Researcher: The target is an anti-sigma factor antagonist from Peptococcus, possibly a single domain of it, and the binder is a 93-residue minibinder.

Target: MASYCVKNYDGYVEVILEGDITLEQSFDFKEDIKKRIQELHIYNVMVDLEKVSFIDSSGLGMLISFYKEINEKQGQIVFFNVQEYVRKLLKLVNLDKIFSVLPDRPAALSALKETE

Starting design: GEEEEEEEEEEEKEEFKEAMKKAFERVRDWAERVEERGEDDEELKEKARQLEMIIELFEMLIDDDSPITREIFREIFEPMVEVLAQLRDLFEQ

Folding the sequences together gives this model.
């Protein structure tokens, strides 16, 4: 029971993920979300993880794929509202040293606007 | 020349990929033994899970040569080496 939503704002995109992000969801979500961002041509992206309680290596791979594409387009991606379990997973594999993880939406918005 | 250097780099990369694939098989074997032997040992179970996750991420990234992927690769490699050393020390007690 996982879902996603992509919201287009003026100058940035918000990706909202919900539920358990595992292999099947990761494949479908990755392709849909990347296509939507490419159609919008907005590479300032913030990812809301508030409602993601579980993620496995496939889900982390999806997040890495977003990180790679956005940075290859010289944009910026940030992650926020990360639950403790997911935060511990990011730290276990040192992705917390690579991803910009912020505590809440206002912090995420500030980070996106400061790097313009 | 430069063409020969590129071929040598590709061959070294393929050798590294094969070595990592063999390491994946050995880690699976280790994880099974860890679960059988140390089911009550939360430290061993946590290390085995960490290693499995790191190796799965390596497998997803190892075929991508982009500079960003190399940066990610470098960051997750250090934890893998540390976990392998810790597991070897724990088993040799």

How does the design sit?

Modeller: Its second and third helices lie against a mostly helical patch. On helix 2, binder M53 and L57 meet target L60 and V93, while binder Q50 reaches L92 and binder E56 hydrogen-bonds to S57. In the connecting loop, binder D64 forms a salt bridge with target K68. On helix 3, binder I68 and I72 rest on target Y67. All structures and outcomes here are computed, so they are plausible but unmeasured.

Researcher: Binder E75, on helix 3, touches target I98 and has a backbone hydrogen bond to N94. With the substitution E75→H, would binding suffer?

Modeller: No, predicted binding improves, and this becomes the running best. H75 keeps both contacts, and binder L61 now meets target I64. A largely neutral ring may suit the nonpolar I98 better than a carboxylate does.

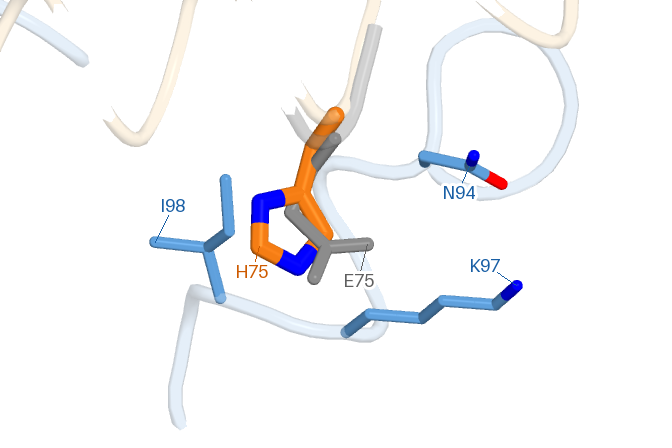
E75→H near target N94, K97 and I98, with the old side chain gray, the new one orange and target residues blue. Here and below, any dashes link polar atoms that lie close in one sampled model; the discussion ignores those that don't recur across predictions.

Researcher: Binder R37, on helix 1, has no lasting target contact, while M60, on helix 2, lies against target S57 and S58. Does R37→K with M60→H gain or lose affinity?

Modeller: It loses predicted affinity against the running best. K37 stays clear, H60 touches the same serines, and binder T69 gains a hydrogen bond to target K68. These contacts don't explain the decline.

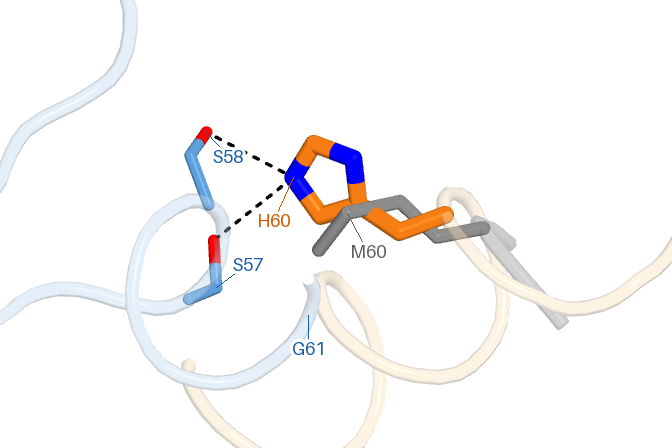
M60→H beside target S57, S58 and G61.

Researcher: Binder M60 covers those serines, and I68 meets target Y67, K68, N71 and E72. Does M60→T with I68→W outperform the running best?

Modeller: No, it is predicted to underperform. T60 loses the serines, W68 keeps all four neighbours, and binder I54 picks up target L92. Threonine's short reach or tryptophan's bulk could be responsible.

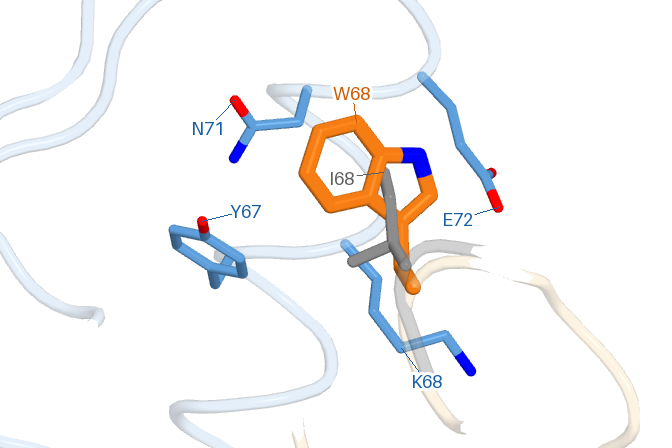
I68→W among target Y67, K68, N71 and E72.

Researcher: Binder Q50 touches target L92, and H75 contacts N94 and I98. Would binding suffer with Q50→W and H75→S?

Modeller: Yes, in the prediction it suffers. W50 reaches target K88 as well as L92, and S75 keeps both contacts. Serine may cover I98 less fully, or tryptophan may fit awkwardly; this trial cannot separate them.

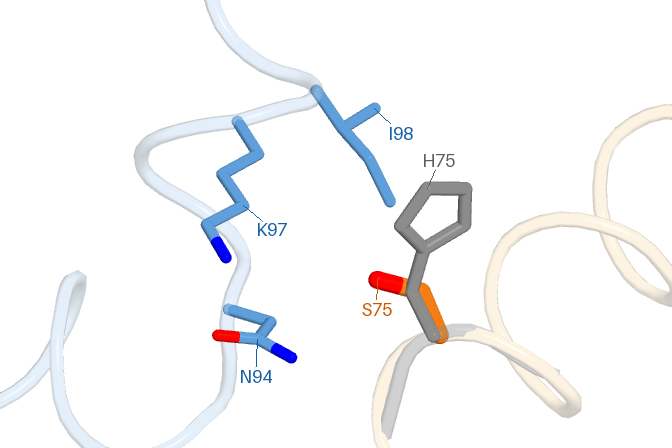
H75→S near target N94, K97 and I98.

Researcher: Binder D29, on helix 1, makes no steady contact, and P79, on helix 3, rests on target V93 and N94. How does affinity change with D29→A and P79→A?

Modeller: Computed affinity rises, and both substitutions carry forward. A29 remains off the interface, and A79 touches the same pair. Alanine favors helices and restores the backbone NH that proline lacks, so a steadier binder is plausible, though either change could contribute.

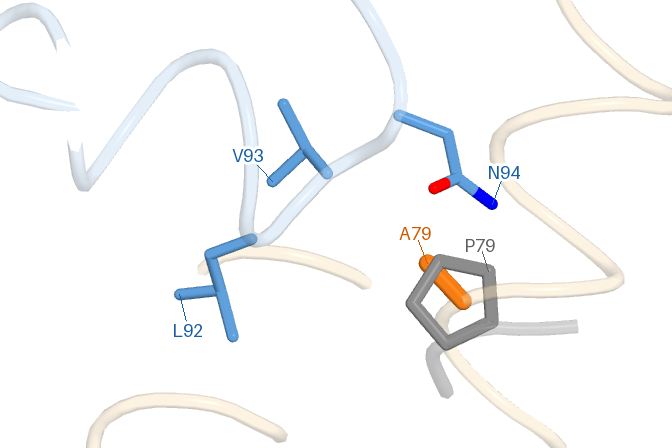
P79→A beside target L92, V93 and N94.

Researcher: Binder L57 sits against target S57, L60 and V93, and M60 against S57. Does L57→I with M60→I beat the running best?

Modeller: No, it falls behind in the prediction. I57 keeps its three partners, while I60 only grazes target S57 and S58. Two side chains that branch close to the backbone may fit this helix less comfortably.

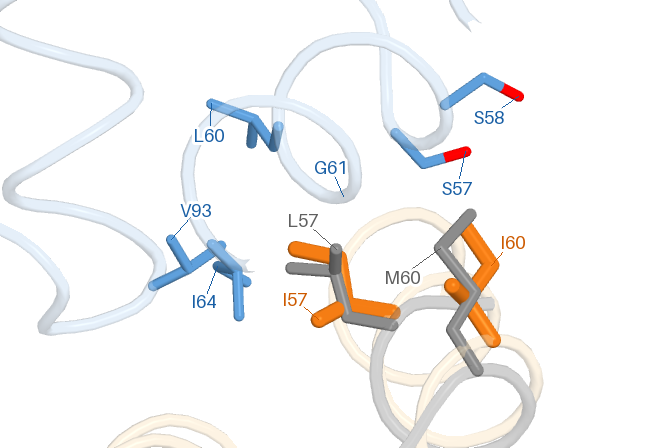
L57→I and M60→I facing target S57, S58, L60, G61, I64 and V93.

Researcher: Binder I54, on helix 2, brushes target V93, and H75 contacts N94, K97 and I98. Would I54→L with H75→K hurt binding?

Modeller: No, it is expected to hold steady, and the running best stands. Binder L54 and M53 settle on target V93, and Q50 hydrogen-bonds to the backbone of L92. K75 keeps N94 and I98 but loses K97, so gains and losses may cancel.

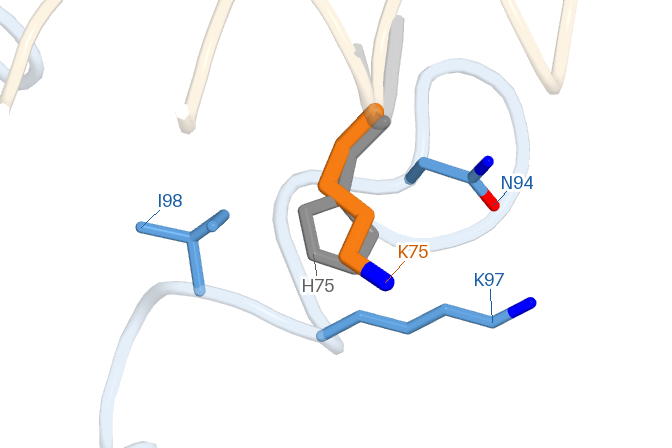
H75→K near target N94, K97 and I98.

Researcher: Binder I68 touches target Y67, K68, N71 and E72, and I72 touches I64, Y67 and I98. Is affinity gained or lost with I68→L and I72→A?

Modeller: It is lost, by prediction. L68 retains only K68 and N71, and A72 hardly reaches I98. Neither now covers target Y67, so giving up that nonpolar packing is a likely cause.

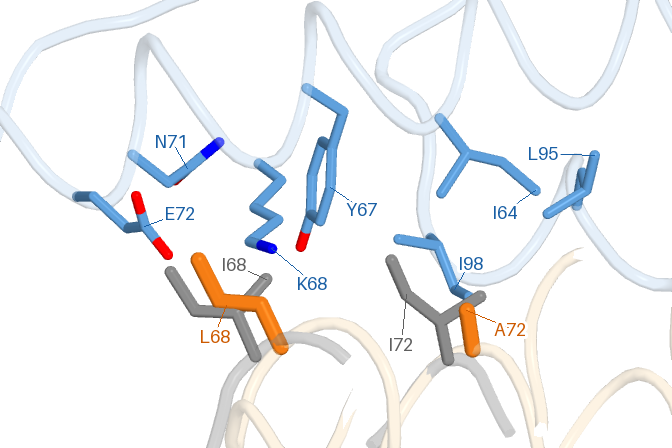
I68→L and I72→A opposite target I64, Y67, K68, N71, E72, L95 and I98.

Researcher: Binder L57 meets target S57, L60 and V93, and A79 meets V93 and N94. Does L57→H with A79→F do better than the running best?

Modeller: No, it is predicted to do far worse. The binder has no reliable placement, so new contacts are unknown. A polar ring at 57 could suit the nonpolar patch poorly, and phenylalanine could crowd target V93.

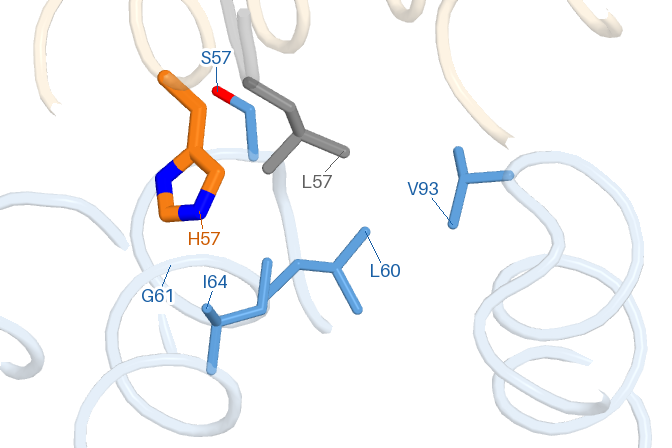
L57→H laid onto the earlier design's pose, with target S57, L60, G61, I64 and V93.

Researcher: Binder L57 has those same partners, and I68 lies along target Y67, K68, N71 and E72. Would binding suffer with L57→D and I68→A?

Modeller: Yes, modelled binding suffers greatly, and the docked position is uncertain. Burying a charge beside target L60 and V93 would probably be costly, and alanine offers Y67 little surface.

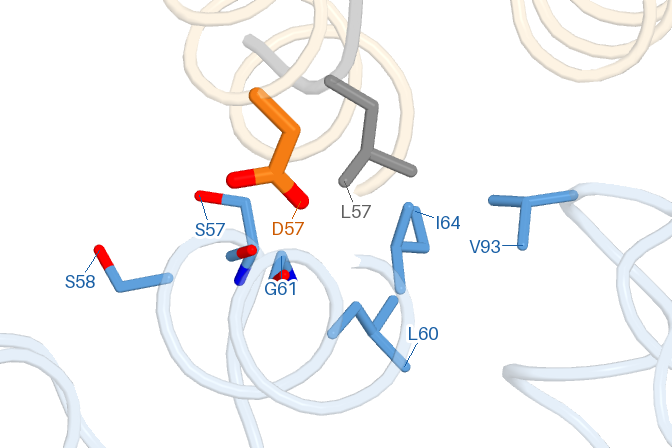
L57→D laid onto the earlier design's pose, with target S57, S58, L60, G61, I64 and V93.

Researcher: Take binder L57→Q alone, replacing the leucine against target S57, L60 and V93. Does affinity rise or fall?

Modeller: Predicted affinity falls sharply. Q57 hydrogen-bonds to the backbone of target S57 and still touches L60, but loses V93. The bond apparently cannot repay the lost hydrophobic packing, which also fits the histidine and aspartate results.

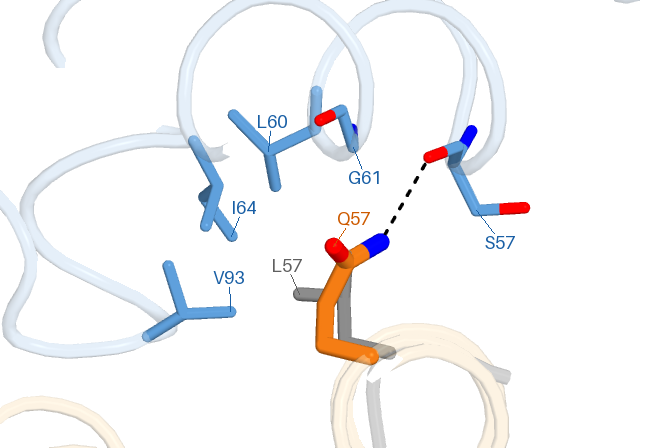
L57→Q facing target S57, L60, G61, I64 and V93.

Researcher: Binder M53 contacts target D56, S57 and L89, while I76, on helix 3, skims I64 and V93. Does M53→N with I76→W outperform the running best?

Modeller: No, the prediction puts it far below, without a dependable bound arrangement. Asparagine may be too polar for target L89, or tryptophan too large for the space at 76.

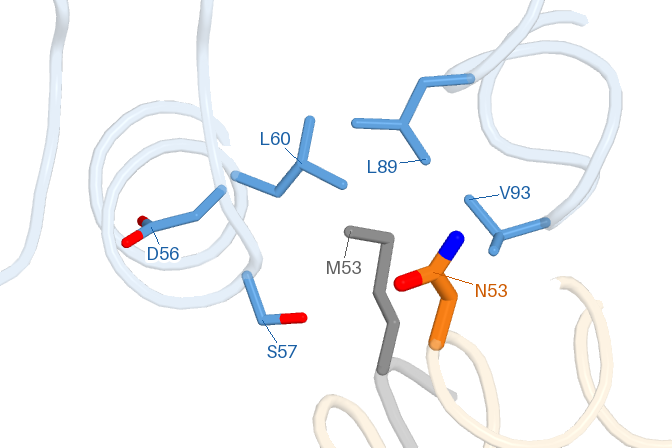
M53→N with target D56, S57, L60, L89 and V93.

Researcher: Binder E78, on helix 3, only brushes target N94. Would E78→Q weaken binding?

Modeller: No, predicted binding holds, and the running best is unchanged. Q78 touches N94 just as lightly, suggesting that charge matters little at this edge.

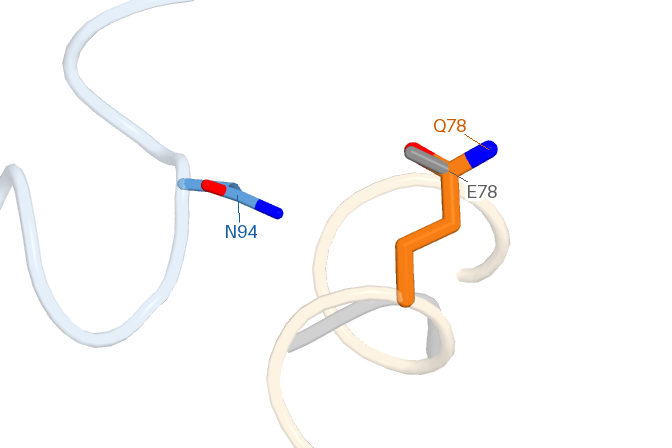
E78→Q beside target N94.

Researcher: Binder G38, in a loop, has no steady target contact, and T69, on helix 3, grazes target K68. Do G38→H and T69→I gain or lose affinity?

Modeller: They gain predicted affinity, and both join the running best. H38 stays off the target, while I69 lies against K68. Isoleucine plausibly covers the hydrocarbon part of that lysine, though an indirect effect from H38 remains possible.

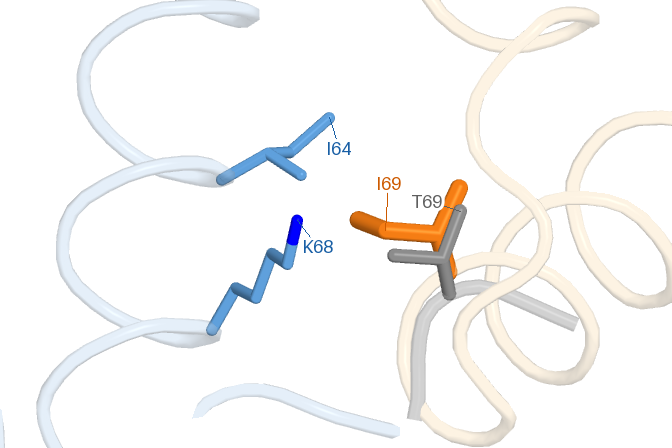
T69→I beside target I64 and K68.

Researcher: Binder M53 now touches target L89, and I68 touches Y67, K68, N71 and E72. Does M53→I with I68→T surpass the running best?

Modeller: No, they are predicted to perform alike, so neither substitution is kept. I53 holds L89, and T68 loses E72 but keeps the rest and hydrogen-bonds to N71. Threonine branches like isoleucine, which may preserve the fit against target Y67.

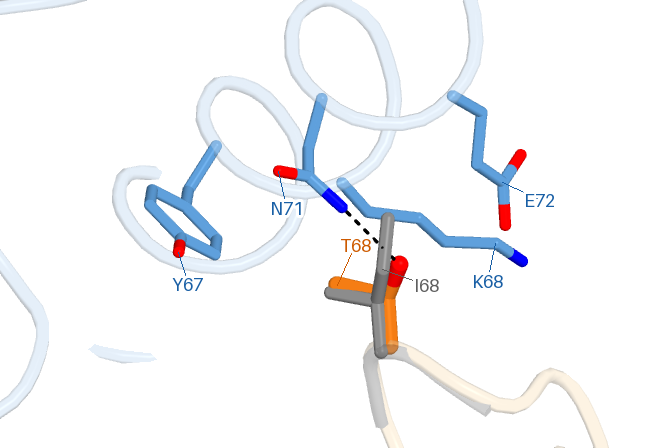
I68→T among target Y67, K68, N71 and E72.

Researcher: Binder S66, in the loop before helix 3, lightly touches target K68 and E72. Would binding suffer with S66→P?

Modeller: Yes, severely, according to the prediction. P66 presses on target K68 and binder M53 gains S57, but binder I68 loses E72. Those small shifts hardly explain it; proline may force the loop into an unfavorable shape.

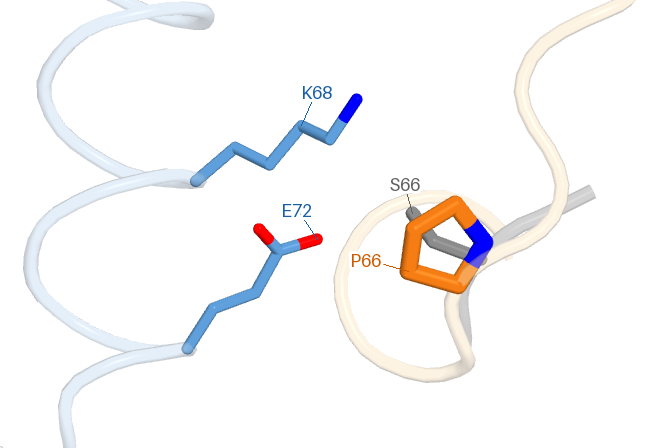
S66→P near target K68 and E72.

Researcher: Binder I54 grazes target V93, and V83, on helix 3, grazes L92. What happens to affinity with I54→T and V83→T?

Modeller: Computed affinity drops. Both threonines keep those faint contacts, and binder M53 gains target S57. The contacts offer no clear cause, though hydroxyls might disturb nonpolar packing between the binder's helices.

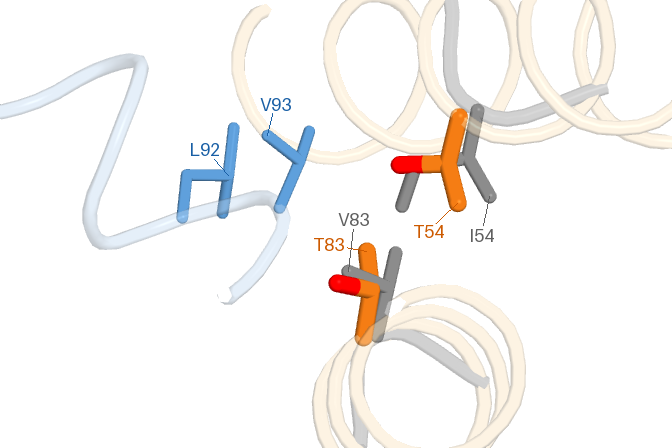
I54→T and V83→T near target L92 and V93.

Researcher: Binder M60 lies on target S57 and S58, and I68 on Y67, K68, N71 and E72. Does M60→L with I68→T outperform the running best?

Modeller: No, predicted binding is about equal, so the running best stays. L60 only skims the serines, while T68 rests on target Y67 and K68 and again hydrogen-bonds to N71. Close contact with the serines therefore seems dispensable in this pairing.

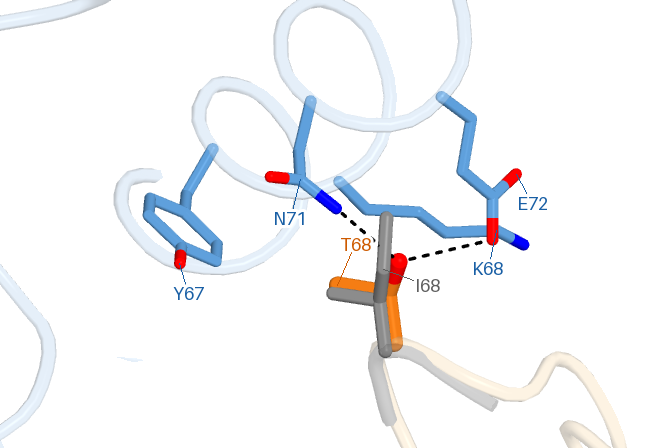
I68→T with target Y67, K68, N71 and E72.

Researcher: Which design is best overall?

Modeller: The one carrying D29→A, G38→H, T69→I, E75→H and P79→A. It is predicted to bind far better than the start, with a confidently modelled interface.

Final design: GEEEEEEEEEEEKEEFKEAMKKAFERVRAWAERVEERHEDDEELKEKARQLEMIIELFEMLIDDDSPIIREIFRHIFEAMVEVLAQLRDLFEQ

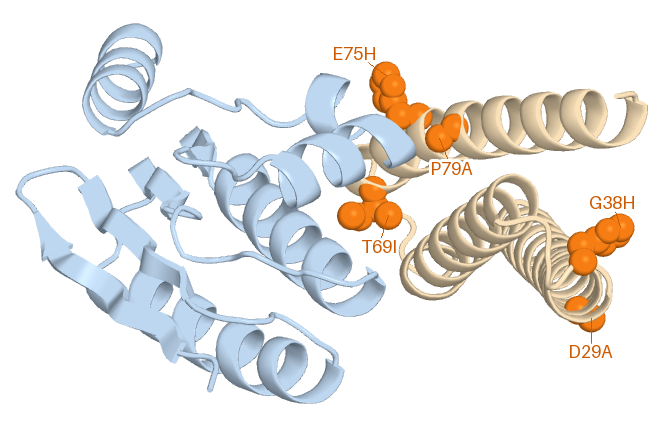
The final complex, with the target pale blue, the binder pale orange and side chains that differ from the start as orange spheres.

Researcher: What does this target want from a binder?

Modeller: The predictions favor a nonpolar core, most clearly leucine at binder 57 against target L60 and V93. They also favor methionine or isoleucine at 53 against target L89, and isoleucine at 72 against I64, Y67 and I98. Binder 68 appears to need a branched side chain that holds target Y67, either isoleucine or threonine, and 60 accommodates methionine or leucine.

Around that core, they favor histidine over glutamate at 75 and, from paired substitutions, isoleucine at 69 and alanine at 79. Binder E56 and D64 retain their polar links to target S57 and K68, although neither is varied.

The clearest things to avoid are polar residues at binder 57 and proline at 66. Less certainly, the predictions disfavor large aromatics at 50, 68, 76 and 79, alanine at 72, and polar replacements at 53, 54 and 83, since each comes with a second substitution.